# Fitting an antibody to a proline-rich site on a RidA family protein

How does an antibody grip a surface where charged side chains surround a few prolines? Charged groups are costly to take out of water unless they find partners, while proline rings offer small nonpolar patches and no backbone NH for hydrogen bonding. This site on a bacterial RidA family protein posed both problems across its loops and neighboring helices.

Target sequence: MLFISGQVPADENQRVPPDYPSQYRLAWANVERQLKAAGMSFDNLVKATIFLSDRALIAQSKGLRASILGERTPAITIVLTGIYDEKWLLEIEAVAAA

Starting antibody Fv: VH: QVQLQESGPGLVAPSQSLSITCTVSGFSLKLAVVNWVRQPPGKGLEWLGMIWYKDITDYNSALKSRLSISKDNSKSQVFLKMNSLHTDDTARYYCARQYLFGGMYWGQGTTLTVSS VL: DIVLTQSPASLSASVGETVTITCRASGNIYEELAWYQQKQGKSPQLLVYYASELADGVPSRFSGSGSGTQYSLKINSLQPDDFGSYYCQHNYDYPGTFGGGTKLEIK

Predicted starting complex, target first:
Amino acid sequence: MLFISGQVPADENQRVPPDYPSQYRLAWANVERQLKAAGMSFDNLVKATIFLSDRALIAQSKGLRASILGERTPAITIVLTGIYDEKWLLEIEAVAAA
Amino acid sequence: QVQLQESGPGLVAPSQSLSITCTVSGFSLKLAVVNWVRQPPGKGLEWLGMIWYKDITDYNSALKSRLSISKDNSKSQVFLKMNSLHTDDTARYYCARQYLFGGMYWGQGTTLTVSS
Amino acid sequence: DIVLTQSPASLSASVGETVTITCRASGNIYEELAWYQQKQGKSPQLLVYYASELADGVPSRFSGSGSGTQYSLKINSLQPDDFGSYYCQHNYDYPGTFGGGTKLEIK
Repeated sequence: MLFISGQVPADENQRVPPDYPSQYRLAWANVERQLKAAGMSFDNLVKATIFLSDRALIAQSKGLRASILGERTPAITIVLTGIYDEKWLLEIEAVAAA
Repeated sequence: QVQLQESGPGLVAPSQSLSITCTVSGFSLKLAVVNWVRQPPGKGLEWLGMIWYKDITDYNSALKSRLSISKDNSKSQVFLKMNSLHTDDTARYYCARQYLFGGMYWGQGTTLTVSS
Repeated sequence: DIVLTQSPASLSASVGETVTITCRASGNIYEELAWYQQKQGKSPQLLVYYASELADGVPSRFSGSGSGTQYSLKINSLQPDDFGSYYCQHNYDYPGTFGGGTKLEIK
């Protein structure tokens, strides 16, 4: 079982994309990087918690999950909360199993 | 439908200050990033700065001491202020809403002429 | 600051030809590159975002490609309405800079 700590929408250079869809894709890409480092893929994802900084981002997330996860159905919880850096619109923690 | 409209003074004298208002519709300014860009006559595009969703701003470093960007989410307005104008500041000024993955949608622009 | 070098600065072509404009970045911009068309007296109009994604309403004869530091815009079968200036722009790092532009003129 793999526990993935919160992945933020910053790249290896600490750059944060200004638009939400780019941040969404990047945070999930950082989750995928952790999966690959453990020899896993999104097929092994069983649970994710998505922290959002604003309620209005729920509507802006429409279609983005499917573009990342396709038909996969991990258990997803969405939580509205303050996030450490004010430029980060989301953070994702996850659990995977092989 | 995303729309941005700039309005400004048109003509100002050197050493005075510029104030341009960008009025937006078709998106929530609260969660958007808006850029300011200018284009001198017959020349290319120059990025001036941006305002993020928590009033966080970034500015062109060469112009930072003269620039101020602010917004009023309730009025759907973004403001550009520039002090100590020179004739070289003559340009068309645009506001532009940050779109997906590095693209922008632009307003019509407003022309500023700095002349005595 | 990441510098975008756009080439050529000007280009003459005939209706029906295919042209390619290039944009080179001084550092990796991770495909966060846009292309704009600007006709004389008008504001820039988004053609391509994320290096290769067409903006809504843009004809499929336009296409973008590239990755890392090398990007291009291709226009197949030029139409009369395609003549004007073209700019690349990145928004990966701040400031988000523009290429110097390419003026596409009728031959």

Structures and binding effects alike were evaluated in silico, with nothing measured. A script chose the changes, and each candidate was built on and compared with the baseline, the best design so far. Antibody residues carry a VH or VL label and are numbered sequentially along each chain.

## 1. VL Glu32Leu

VL Glu32, in CDR-L1, only grazed target Pro17. Leucine was predicted to be tolerated, and the baseline stood. It packed against target Ser22, and VL Tyr50 reached target Arg25, but these contacts brought no clear benefit.

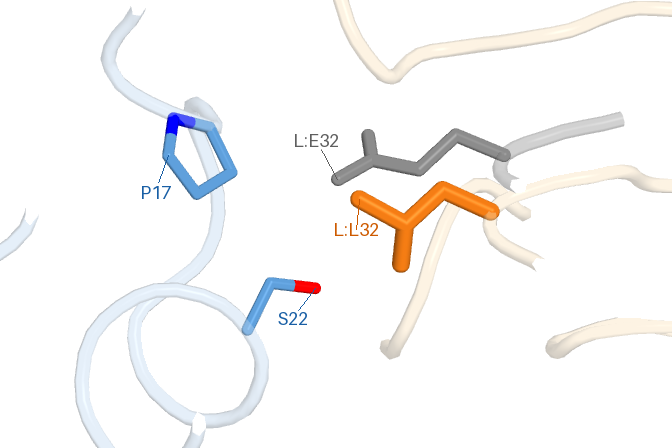
VL Glu32Leu near target Pro17 and Ser22, with the old side chain in gray, the new one in orange and target residues in blue. Throughout, dashed lines are the polar contacts of just the one model drawn; the description keeps to bonds found in a majority of the models.

## 2. VH Val33Tyr/Tyr99Arg

VH Val33 rested on target Pro18, while VH Tyr99 brushed target Asp19. The pair was predicted to be severely damaging and was dropped. No reliable bound structure emerged. Tyrosine may have crowded the proline, but neither change was tested alone.

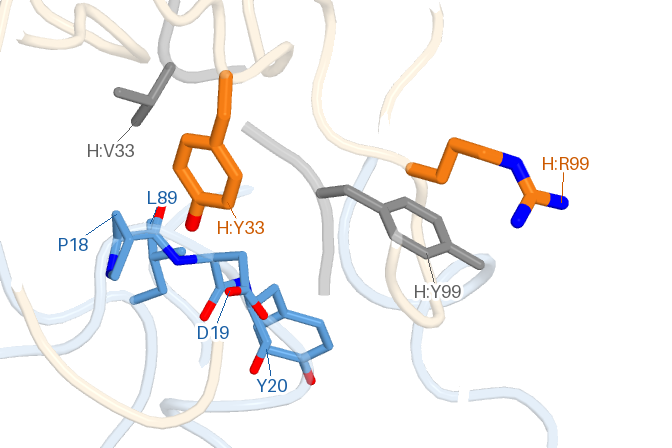
VH Val33Tyr/Tyr99Arg with target Pro18, Asp19, Tyr20 and Leu89.

## 3. VL Asp93Glu

In CDR-L3, VL Asp93 lay against target Arg15 and formed a salt bridge with it. The candidate ranked about level with the baseline, which was kept. Glutamate held no steady contact, and hydrogen bonds from VL Tyr30 and VL Tyr94 also disappeared, suggesting that these polar links contributed little.

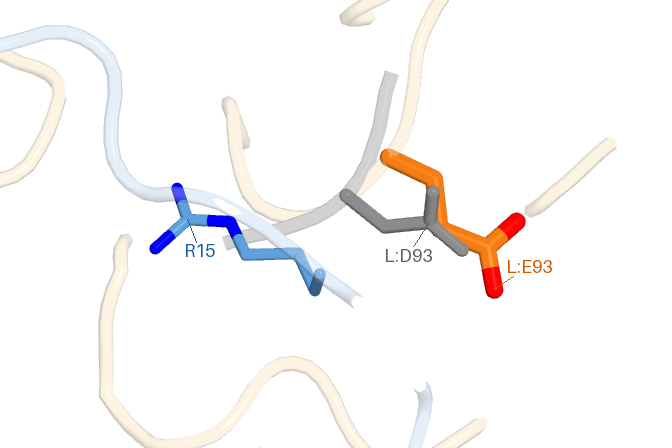
VL Asp93Glu beside target Arg15.

## 4. VH Tyr53Phe/Leu100Ser

VH Tyr53, in CDR-H2, packed on target Lys87 and Leu89 and hydrogen-bonded to target Gln23 and the Lys87 backbone. VH Leu100, in CDR-H3, touched target Pro21. Together the changes were predicted to improve binding, and they entered the baseline.

Phenylalanine kept the packing without the hydrogen bonds, while the serine's backbone bonded to target Asp19. VH Met50 and VH Phe101 lost some contacts. This candidate alone could not show which change helped.

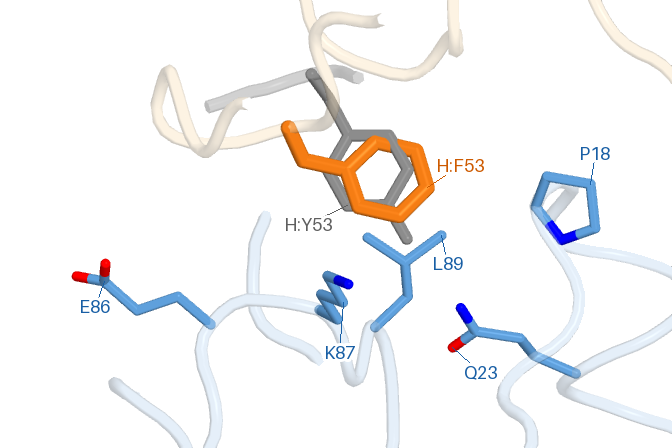
VH Tyr53Phe with target Pro18, Gln23, Glu86, Lys87 and Leu89.

## 5. VH Lys30Thr

VH Lys30, in CDR-H1, formed a salt bridge with target Asp54. Threonine was computed to be neutral and was not adopted. It made no lasting contact, and small shifts elsewhere accompanied it. The bridge may have been worth little, as is common when water competes for both charges.

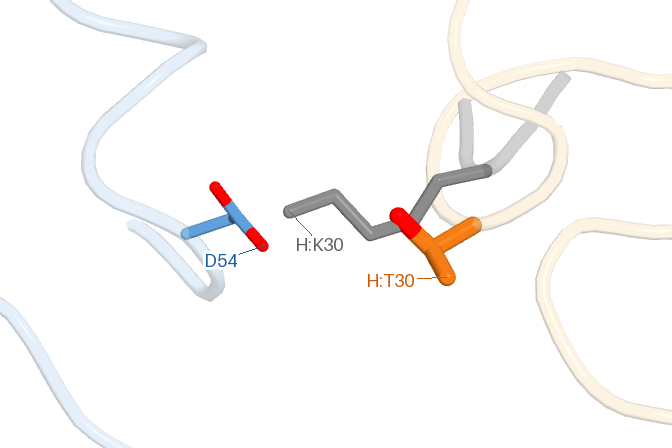
VH Lys30Thr beside target Asp54.

## 6. VL Glu32Tyr

In this baseline, VL Glu32 had no stable target partner. Tyrosine was predicted to be advantageous and was carried forward. It packed on target Pro17 and Ser22, while VH Phe101 regained contacts with target Asp19, Pro21 and Ser22. The broad ring probably filled this space better than glutamate or leucine and may have steadied CDR-H3.

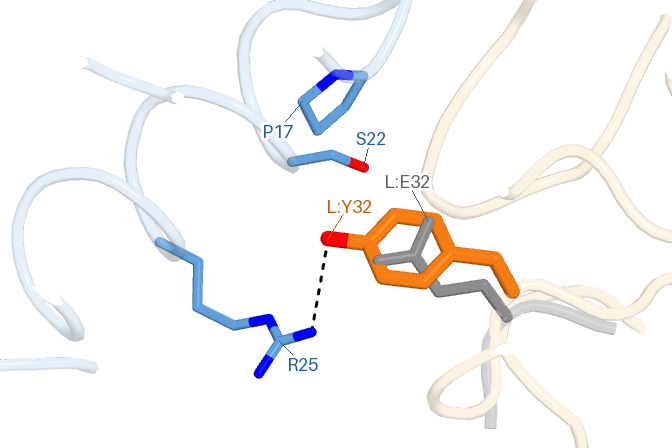
VL Glu32Tyr with target Pro17, Ser22 and Arg25, the old binder overlaid on the new pose.

## 7. VL Asn91Tyr

VL Asn91 made only glancing contact with target Pro18. The candidate ranked worse and was set aside. Tyrosine gained a backbone hydrogen bond with target Arg15, and VH Ser100 and VL Tyr32 added contacts. However, VH Phe101 lost its hold on target Asp19 and Pro21, and VL Tyr30 its bond to target Glu12. The extra bulk seems to have disturbed neighboring loops.

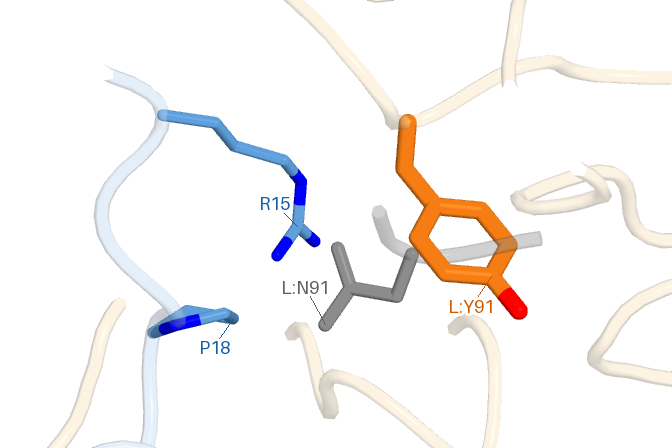
VL Asn91Tyr with target Arg15 and Pro18.

## 8. VL Tyr94Leu

VL Tyr94 hydrogen-bonded to the backbone of target Val16. Leucine made no appreciable difference to predicted binding, so tyrosine stayed. The new residue had no consistent contact, and VL Tyr32 slipped off target Pro17. Neither lost interaction appeared essential.

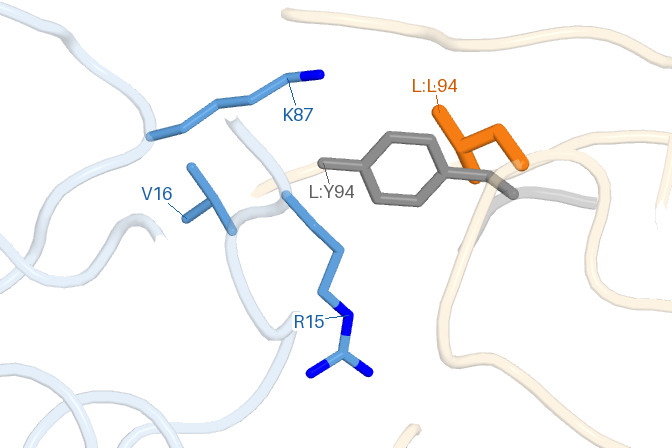
VL Tyr94Leu with target Arg15, Val16 and Lys87.

## 9. VH Lys30Val/VL Asp93Ala

VH Lys30 and VL Asp93 formed salt bridges with target Asp54 and Arg15, respectively. Replacing both was computed to be unfavorable, and the baseline held. Valine found no steady partner, alanine kept only the packing on Arg15, and VL Tyr92 lost its bond to target Asn13. Each bridge had been expendable before, so either their joint loss or the nonpolar replacements may have been responsible.

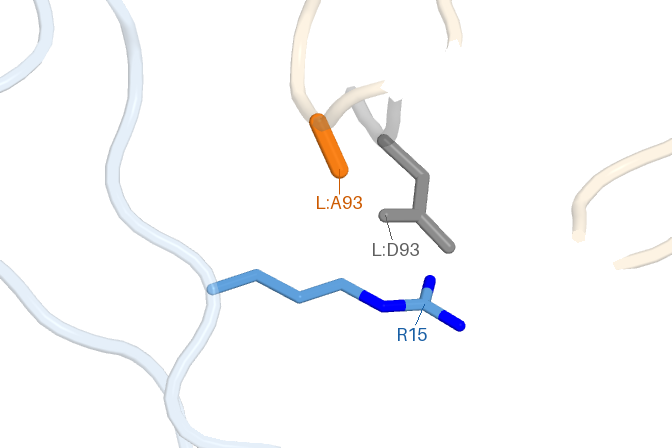
VL Asp93Ala beside target Arg15.

## 10. VH Gln98Val/VL Asn91Gln

VH Gln98 packed on target Pro18, which VL Asn91 just skimmed. The combination was predicted to be tolerated but was not retained. Valine contacted target Pro18 and Asp19, while the new glutamine remained marginal. VH Gly102 gained a backbone bond to target Asp19 and VL Tyr30 lost its bond to target Glu12, perhaps an even trade.

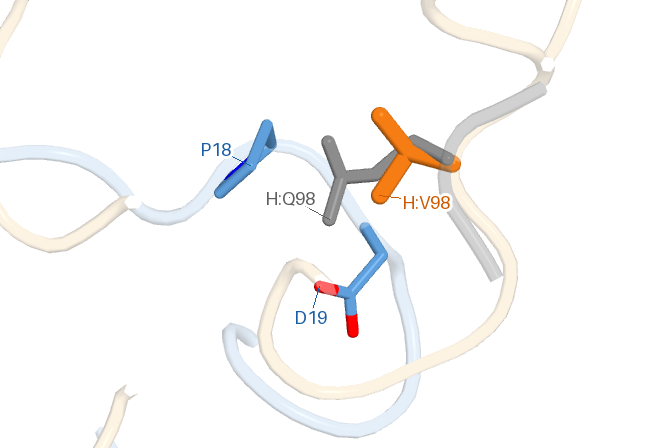
VH Gln98Val with target Pro18 and Asp19.

## 11. VH Leu31Val

VH Leu31 sat against target Asp54 and the helical residues Ala56 and Leu57. With valine the design ranked better and became the baseline. The same residues remained in contact, and VH Ser100 now packed on target Pro21. The shorter side chain may have let the antibody seat more comfortably, though the contacts did not establish why.

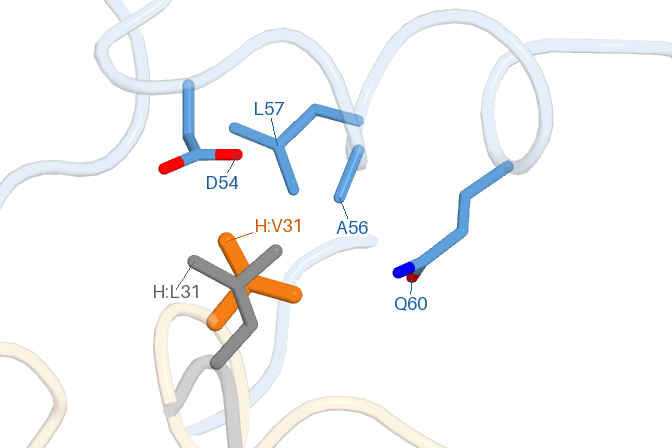
VH Leu31Val with target Asp54, Ala56, Leu57 and Gln60.

## 12. VH Phe101Glu

VH Phe101 covered target Pro21, Ser22 and Arg25, with backbone hydrogen bonds to target Asp19 and Ser22. Glutamate was predicted to impair binding and was rejected. It preserved the backbone bonds and formed a salt bridge with Arg25, but the packing vanished. Charge pairing apparently could not replace a ring lying across this helix.

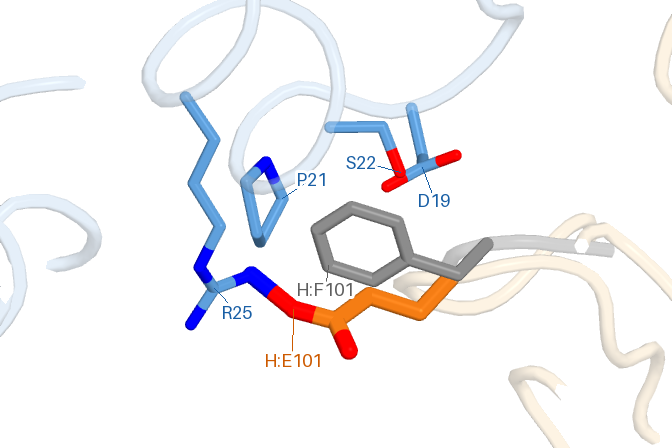
VH Phe101Glu with target Asp19, Pro21, Ser22 and Arg25.

## 13. VH Lys30Thr

The salt bridge from VH Lys30 to target Asp54 was still present when threonine was tried on the updated baseline. The ranking again hardly moved, and lysine remained. This time threonine hydrogen-bonded to Asp54, further suggesting that a positive charge was optional here.

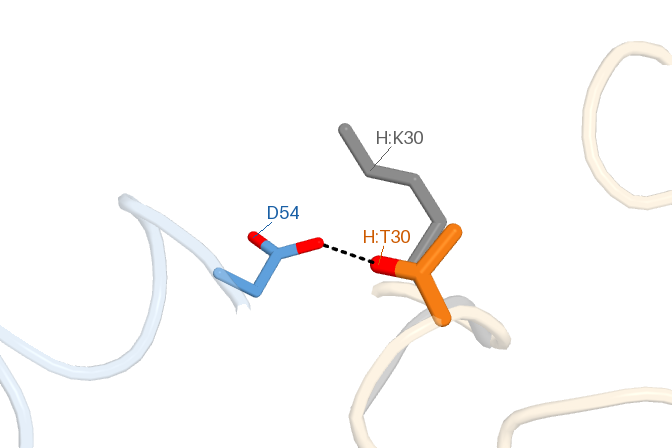
VH Lys30Thr next to target Asp54.

## 14. VL Tyr32Arg

VL Tyr32 was packed against target Ser22. Arginine was computed to be unfavorable, leaving the baseline intact. It only brushed target Pro17 and Ser22. A flexible, charged chain probably covered this patch less well than a ring, and nearby target Arg25 may have repelled it.

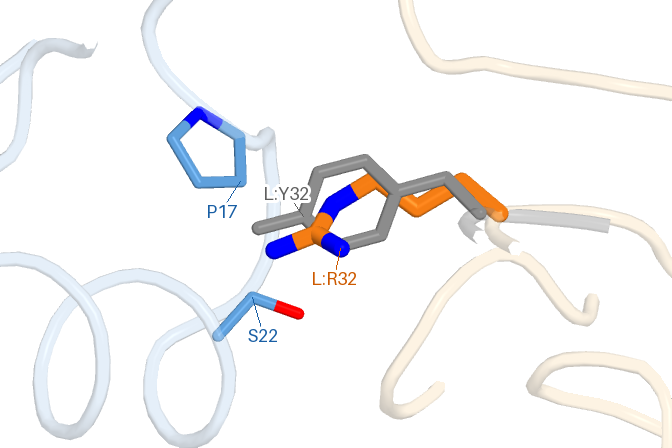
VL Tyr32Arg with target Pro17 and Ser22.

## 15. VH Trp52Asp

VH Trp52 spanned target Val16, Pro17, Pro18 and Lys87. Aspartate was predicted to impair binding drastically and was discarded. The complex could no longer be modeled with confidence. Swapping a large ring for a small carboxylate likely removed central packing and put a charge against nonpolar surface.

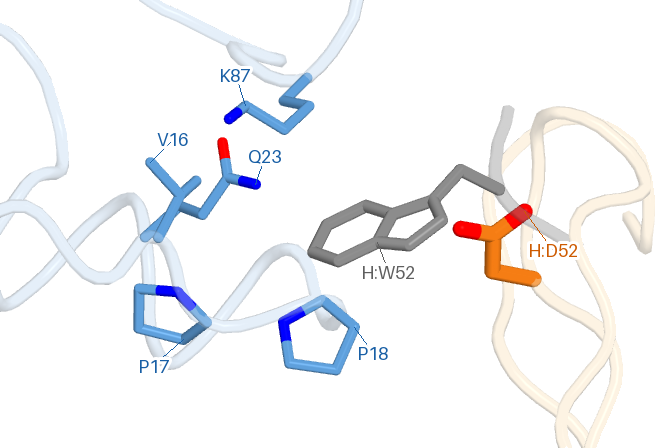
VH Trp52Asp with target Val16, Pro17, Pro18, Gln23 and Lys87.

## 16. VH Gln98Leu

VH Gln98 still leaned on target Pro18. The leucine candidate ranked far worse and went no further. Leucine also packed on Pro18, while VH Val31 lost target Ala56 and gained target Leu89. These modest shifts did not explain so large a drop. Since valine had been tolerated in a paired change, shape may have mattered more than polarity.

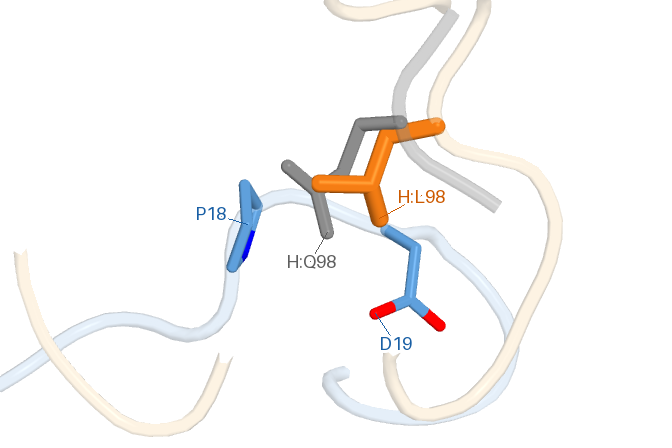
VH Gln98Leu with target Pro18 and Asp19.

## 17. VL Tyr92Val

VL Tyr92 hydrogen-bonded to target Asp11 and Asn13 and lay along target Arg15. Valine was predicted to be damaging, so tyrosine was kept. The replacement scarcely reached Arg15, and VL Tyr94 lost its packing on target Pro18. This loop seemed to favor tyrosine's combination of reach, flat surface and hydroxyl.

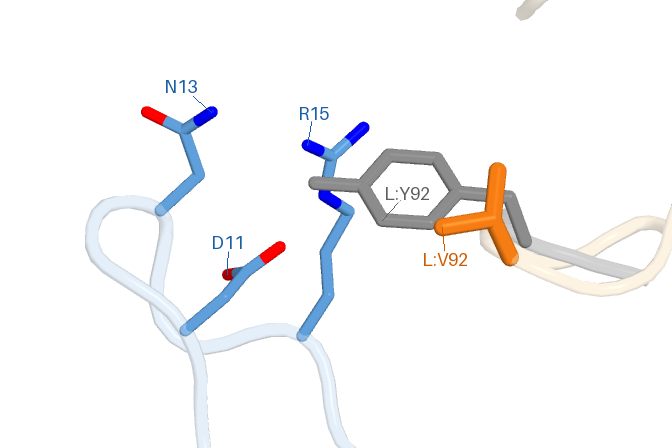
VL Tyr92Val with target Asp11, Asn13 and Arg15.

## 18. VH Phe53Tyr

VH Phe53 packed on target Lys87 and Leu89. Restoring tyrosine was predicted to impair binding, and phenylalanine stayed. The packing persisted, and the hydrogen bonds to target Gln23 and the Lys87 backbone returned. They may not have repaid the cost of taking the hydroxyl out of water. This reversal isolated a preference for phenylalanine, while the contribution of VH Ser100 remained unknown.

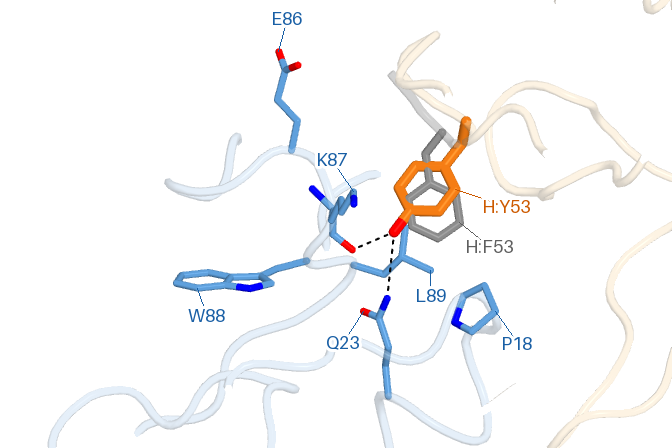
VH Phe53Tyr with target Pro18, Gln23, Glu86, Lys87, Trp88 and Leu89.

## What this target wants from a binder

The best design was candidate 11, carrying VH Leu31Val/Tyr53Phe/Leu100Ser and VL Glu32Tyr. It ranked far better than the start, with a confidently predicted interface.

Final sequence: VH: QVQLQESGPGLVAPSQSLSITCTVSGFSLKVAVVNWVRQPPGKGLEWLGMIWFKDITDYNSALKSRLSISKDNSKSQVFLKMNSLHTDDTARYYCARQYSFGGMYWGQGTTLTVSS VL: DIVLTQSPASLSASVGETVTITCRASGNIYEYLAWYQQKQGKSPQLLVYYASELADGVPSRFSGSGSGTQYSLKINSLQPDDFGSYYCQHNYDYPGTFGGGTKLEIK

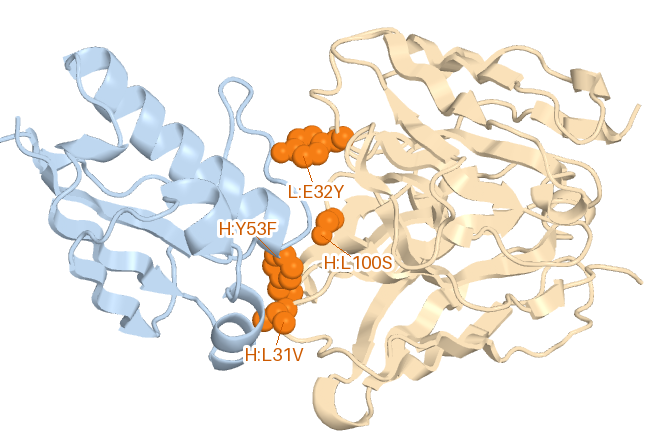
The final complex, with the target in pale blue, the binder in pale orange and side chains differing from the start as orange spheres.

The predictions favored aromatic cover: VH Trp52 over target Val16 through Pro18, VH Phe101 across target Pro21, Ser22 and Arg25, and VL Tyr32 on target Ser22. Against target Lys87 and Leu89, VH position 53 did better with phenylalanine than tyrosine. At VL position 92, tyrosine suited the polar loop of target Asp11, Asn13 and Arg15.

Compact valine was preferred at VH position 31, against target Ala56 and Leu57. Around target Pro18, the predictions supported keeping VH Val33, VH Gln98 and VL Asn91. VH Lys30, VL Asp93 and VL Tyr94 each tolerated a substitution, though replacing the first two together with nonpolar residues was unfavorable.

The predictions argued against exchanging the central rings for charges, introducing VH Leu98 or VL Tyr91, and pairing VH Tyr33 with VH Arg99. They favored well-fitted packing over an added hydrogen bond or salt bridge.